Designing a minibinder against an Achromobacter alpha/beta fold hydrolase

The binder covers a largely hydrophobic surface of this hydrolase, made up of an exposed strand, a neighboring helix and surrounding loops. All structures and binding effects here come from modeling, and none has been tested experimentally.

Target sequence: MSTRQPSGRAGGVTQLEALPLDGGETLAPVRLAWARYGPPPERARAVVLLLHGISGSHQALLAAEGEVHPDAGWASPWLGPGAALDTRDTCVLAPNALGSCFGSSAPIGAAASAFPDISIADGVRLQGEWLRAIGVERLDAVVGYSYGGYQAFQWAVAAPLPVGRVVALASAPR

Starting binder, 72 residues: SIDELLKSKKVRDFIKELLKEIVNDKTPTIYNGKPIKKARVVYIGPSIKDIPKDILKKLKEKGLKVTNFKDV

The binder's strand pairs with target V166, A168 and A170. Its first two helices cover target Y145, W78 and L85, while its third helix and the preceding loop lie against target Y150, F153 and V157. Each candidate is made from, and compared with, the reference: the best design so far.

1. I51->L changes a binder loop residue that rests on target F153. With this change, the complex is predicted to be weaker. Leucine still meets F153, and binder Y43 gains target A168, so the contacts do not explain the loss.

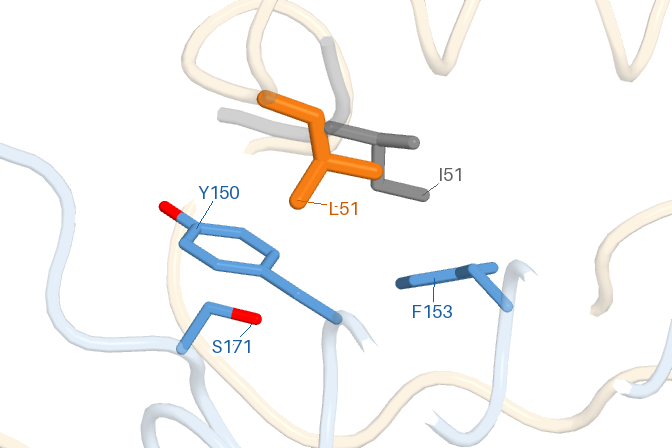
I51->L near target Y150, F153 and S171, with the old side chain gray, the new one orange and target residues blue. In every panel, a dashed line is a polar contact in that particular model; the text follows the consensus of the predictions, so the two can differ.

2. P52->V replaces a binder loop proline lying against target Y150. The predicted consequence for complex formation is a loss. Valine reaches both Y150 and F153, but binder D3 loses its hydrogen bond to target Y145. Proline's rigidity may help set the loop's shape.

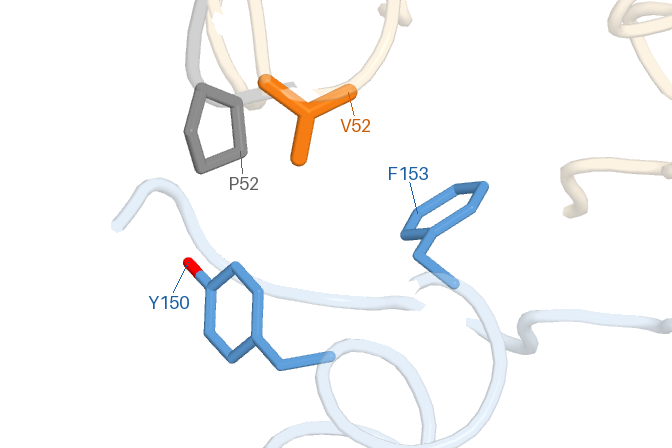
P52->V beside target Y150 and F153.

3. L18->F/D50->N alters a residue in the binder's second helix that touches target V167, and a loop residue against target A172. The pair is predicted to be detrimental to binding. Phenylalanine adds target A141 and R165, and asparagine keeps A172, but the hydrogen bonds from binder D3 to target Y145 and binder R12 to target W78 disappear. The larger ring may displace the helices, though neither change is tested alone.

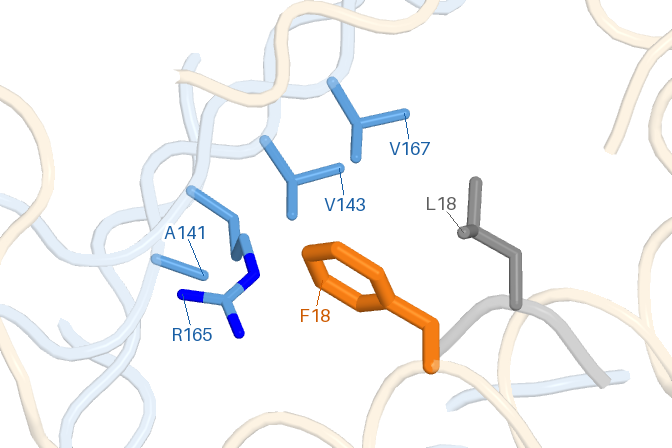
L18->F among target A141, V143, R165 and V167.

4. N32->I/I44->W changes a binder loop residue with no stable target contact, and a strand residue that pairs with target A168 and A170 and touches L169. Binding-wise, the variant is predicted to be severely impaired. Modeling cannot place it reliably, so its contacts are unknown. Tryptophan may be too bulky beside the paired strands, but I32 could also contribute.

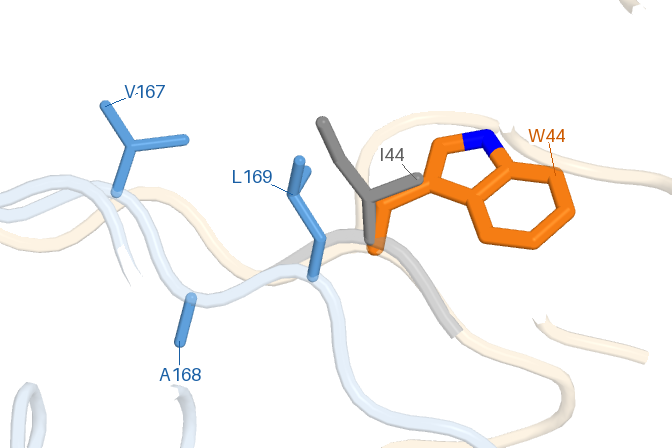
I44->W near target V167, A168 and L169.

5. T27->I/R40->E changes two binder loop residues. T27 has no lasting target contact, while R40 pairs with the backbone of target V166 and sits near the like-charged R165. When both are introduced, the modeled complex is weaker. E40 keeps the pairing and forms a salt bridge with R165, while I27 touches R165 and makes a backbone hydrogen bond to target R138. These apparently favorable contacts leave the loss unexplained.

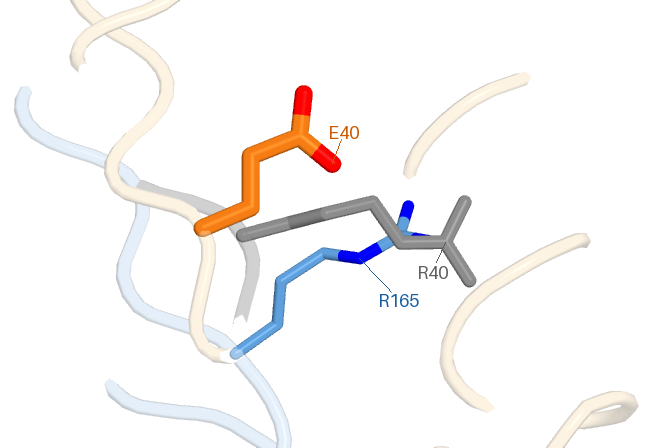
R40->E beside target R165.

6. I15->T affects the binder's second helix, where isoleucine contacts target W78 and L169. The computed consequence is a loss of binding strength. Threonine keeps only W78, and binder I2 also loses L169. A smaller, polar side chain probably covers this hydrophobic patch less well.

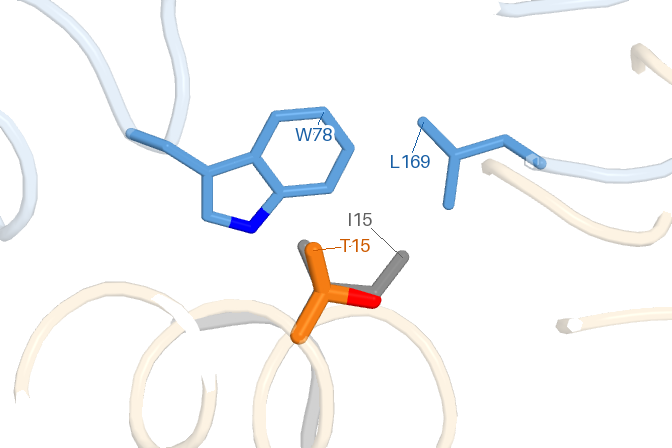
I15->T with target W78 and L169.

7. D25->E/L59->K changes a binder loop residue salt-bridged to target R165, and a third-helix residue resting on target V157. Together they are predicted to be roughly neutral for binding, and the reference stays. E25 only grazes R165, K59 makes no stable contact, and binder E21 loses its salt bridge to R165. New contacts, including binder T29 with target V163, may compensate.

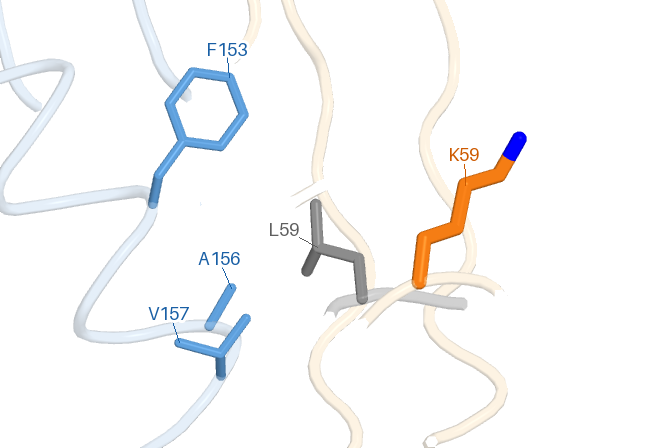
L59->K near target F153, A156 and V157.

8. I2->L changes the start of the binder's first helix, which touches target Y145, L169, A170 and S171. Predicted binding is improved, and this candidate becomes the reference. Leucine keeps all but S171, which binder P46 now touches. Binder L6 moves from target W78 to L169, and binder I22 gains target D140. Leucine's different branching and greater helix preference may seat the helix better.

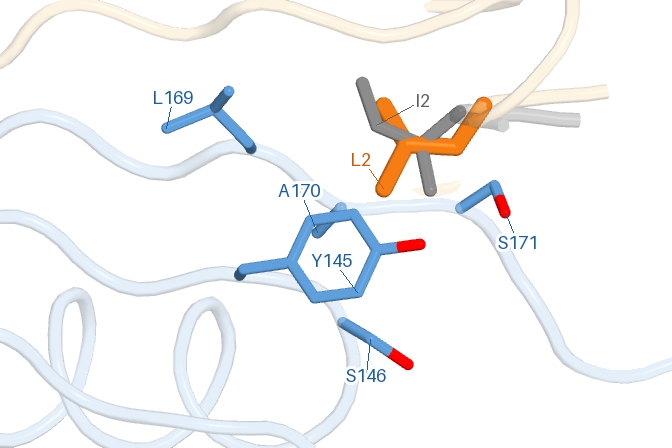
I2->L among target Y145, S146, L169, A170 and S171.

9. T27->Y enlarges a binder loop residue that only brushes target R138, G164 and R165. With tyrosine here, the complex is predicted to be much weaker. It lies against G164 and R165 and hydrogen-bonds to R165, but the contacts that binder L6, I22 and P46 gained in candidate 8 vanish. As may be true of I27, a larger side chain here seems to gain local contact at the expense of overall fit.

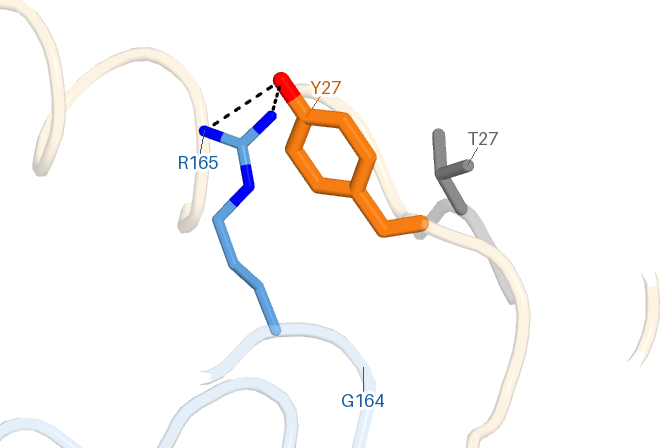
T27->Y beside target G164 and R165.

10. Y43->V shrinks a binder strand residue that contacts target F153 and A170 and hydrogen-bonds to the A170 backbone. The predicted consequence for complex formation is a large loss. Valine keeps only F153, and the hydrogen bonds of binder D3 and R12 go too. Tyrosine's reach and hydroxyl probably help tie the target's helix and strand to the binder.

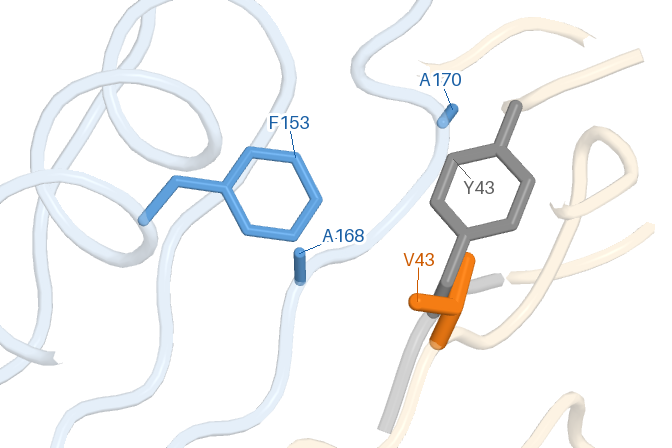
Y43->V with target F153, A168 and A170.

11. I22->D puts a charge in the binder's second helix, where isoleucine lies against target D140, A141 and R165. The change is predicted to be detrimental to binding. Aspartate hardly reaches R165, the binder shifts, and binder D3 and L6 lose target Y145. Lost hydrophobic contact and repulsion from D140 are plausible causes.

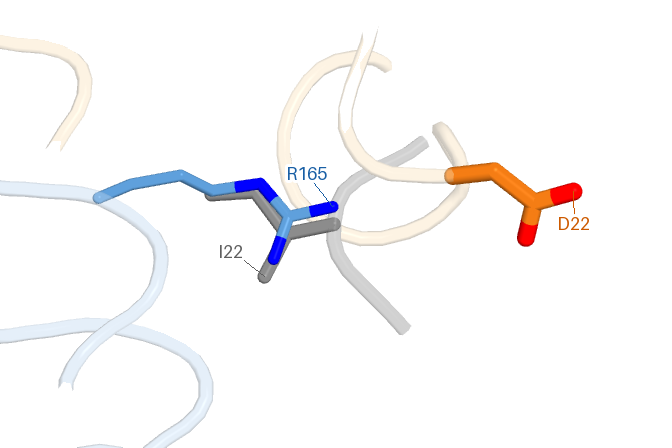
I22->D near target R165, with the old binder overlaid on the new pose.

12. K58->Y changes a residue in the binder's third helix that leans on target V157. Binding-wise, the variant is predicted to be strongly impaired. No dependable pose emerges, so the cause is uncertain. A rigid ring may fit less easily here than lysine's flexible chain.

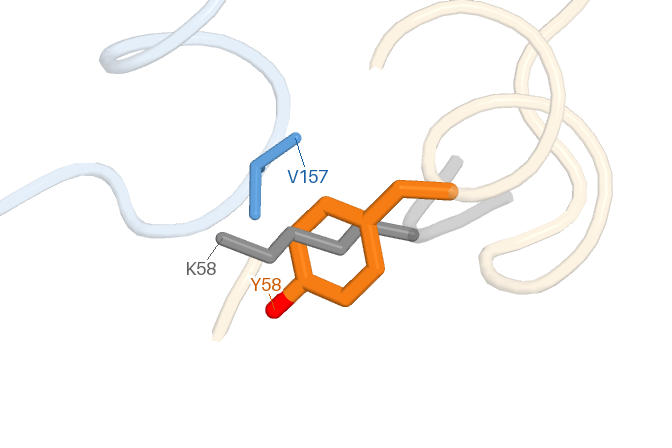
K58->Y beside target V157.

13. V23->I/L64->I changes a residue in the binder's second helix that touches target A46, and a loop residue that grazes target A156. With both introduced, the modeled complex is weaker. I23 rests on target R45 instead, I64 remains peripheral, and binder D3 and R12 lose their hydrogen bonds. The extra bulk at position 23 may nudge the helix, although its effect is not isolated.

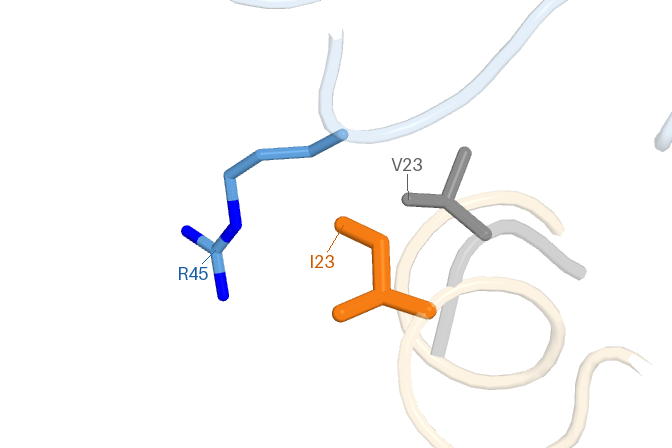
V23->I near target R45, with the old binder overlaid on the new pose.

14. T29->W/R40->W changes binder loop residues: T29 touches target V163, and R40 lies against target R165 and pairs with V166. The computed consequence for binding is a large loss. Both tryptophans contact R165, and W29 touches target G164 and pairs with the V163 backbone, but position 40 loses its V166 pairing. Two large rings may crowd the end of the strand.

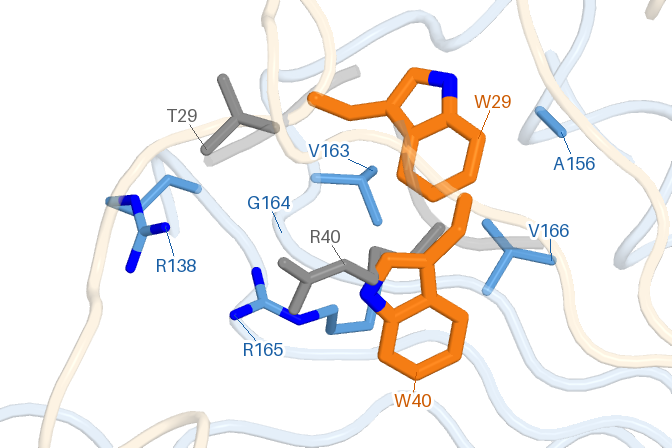
T29->W/R40->W among target R138, A156, V163, G164, R165 and V166.

15. T29->S/G45->Q changes the same binder threonine against target V163, and a glycine just past the binder's strand that skims target A170. The pair is predicted to be highly detrimental to binding. S29 moves to target P162, Q45 only brushes target A170 and S171, and binder L6 loses target Y145 and L169. Glycine may allow a backbone shape that glutamine resists, but either change could be responsible.

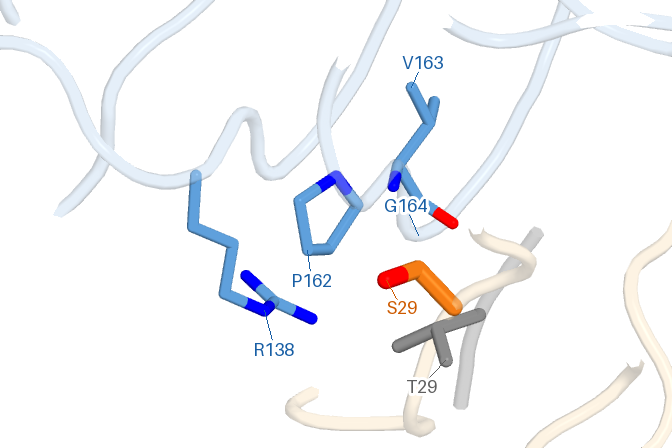
T29->S near target R138, P162, V163 and G164.

16. K16->E/G33->S changes a residue in the binder's second helix that lightly touches target W78 and A84, and a loop glycine that skims target V157, A158 and A159. Binding-wise, the variant is predicted to be improved, and it becomes the reference. E16 settles against W78, while S33 has no stable target contact. Binder R40 gains a hydrogen bond to target G164, and binder D50 gains them to target Y150 and A172, although binder residues 30 to 32 lose some contacts. The binder may sit better overall, but neither change can be credited alone.

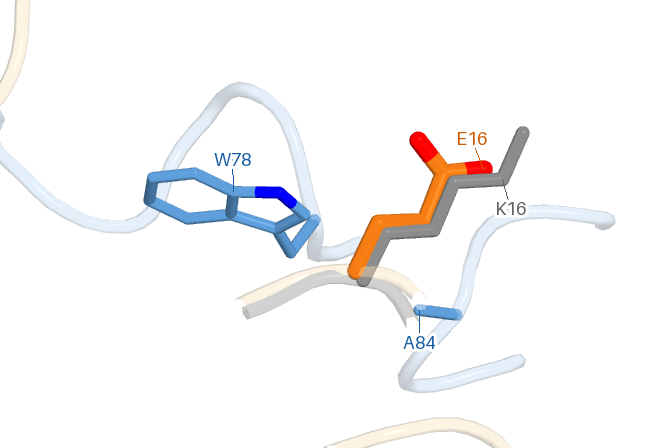
K16->E beside target W78 and A84.

The best design is candidate 16, carrying I2->L/K16->E/G33->S. It is predicted to bind far better than the starting design, with a confidently modeled interface.

Final binder: SLDELLKSKKVRDFIEELLKEIVNDKTPTIYNSKPIKKARVVYIGPSIKDIPKDILKKLKEKGLKVTNFKDV

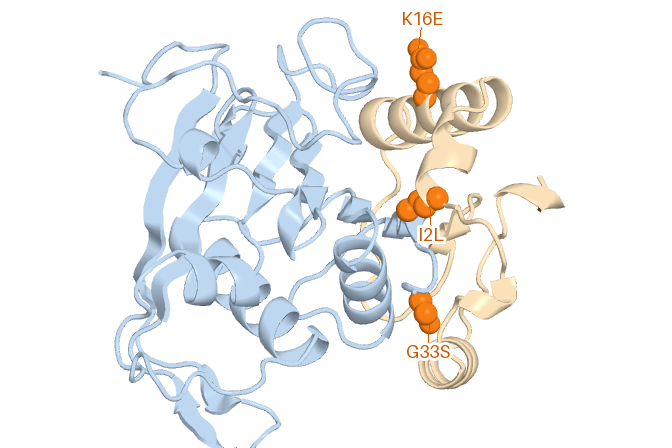
The final complex, with the target pale blue, the binder pale orange and side chains that differ from the start as orange spheres.

The predictions favor a binder whose residues 40, 42 and 44 pair with the backbone of target V166, A168 and A170, with tyrosine at binder position 43 spanning target F153 and A170. They favor medium-sized hydrophobic side chains around this strand: binder L2 against target Y145 and L169, I15 against W78, and I22 against A141 and the side chains of D140 and R165. On the helical side, they favor keeping binder I51, P52 and K58 against target F153, Y150 and V157, respectively. Binder E16 and S33 are supported as a pair, and the hydrogen bond from binder D3 to target Y145 is often missing in candidates predicted to be weaker.

The predictions argue against polar replacements at binder positions 15 and 22, shrinking Y43, and tyrosine at 27 or 58. Large aromatics at 18, 29, 40 and 44 are also suspect, though they appear only in paired changes. An added salt bridge or wider local contact does not ensure better predicted binding, so each change is best judged by the fit of the whole interface.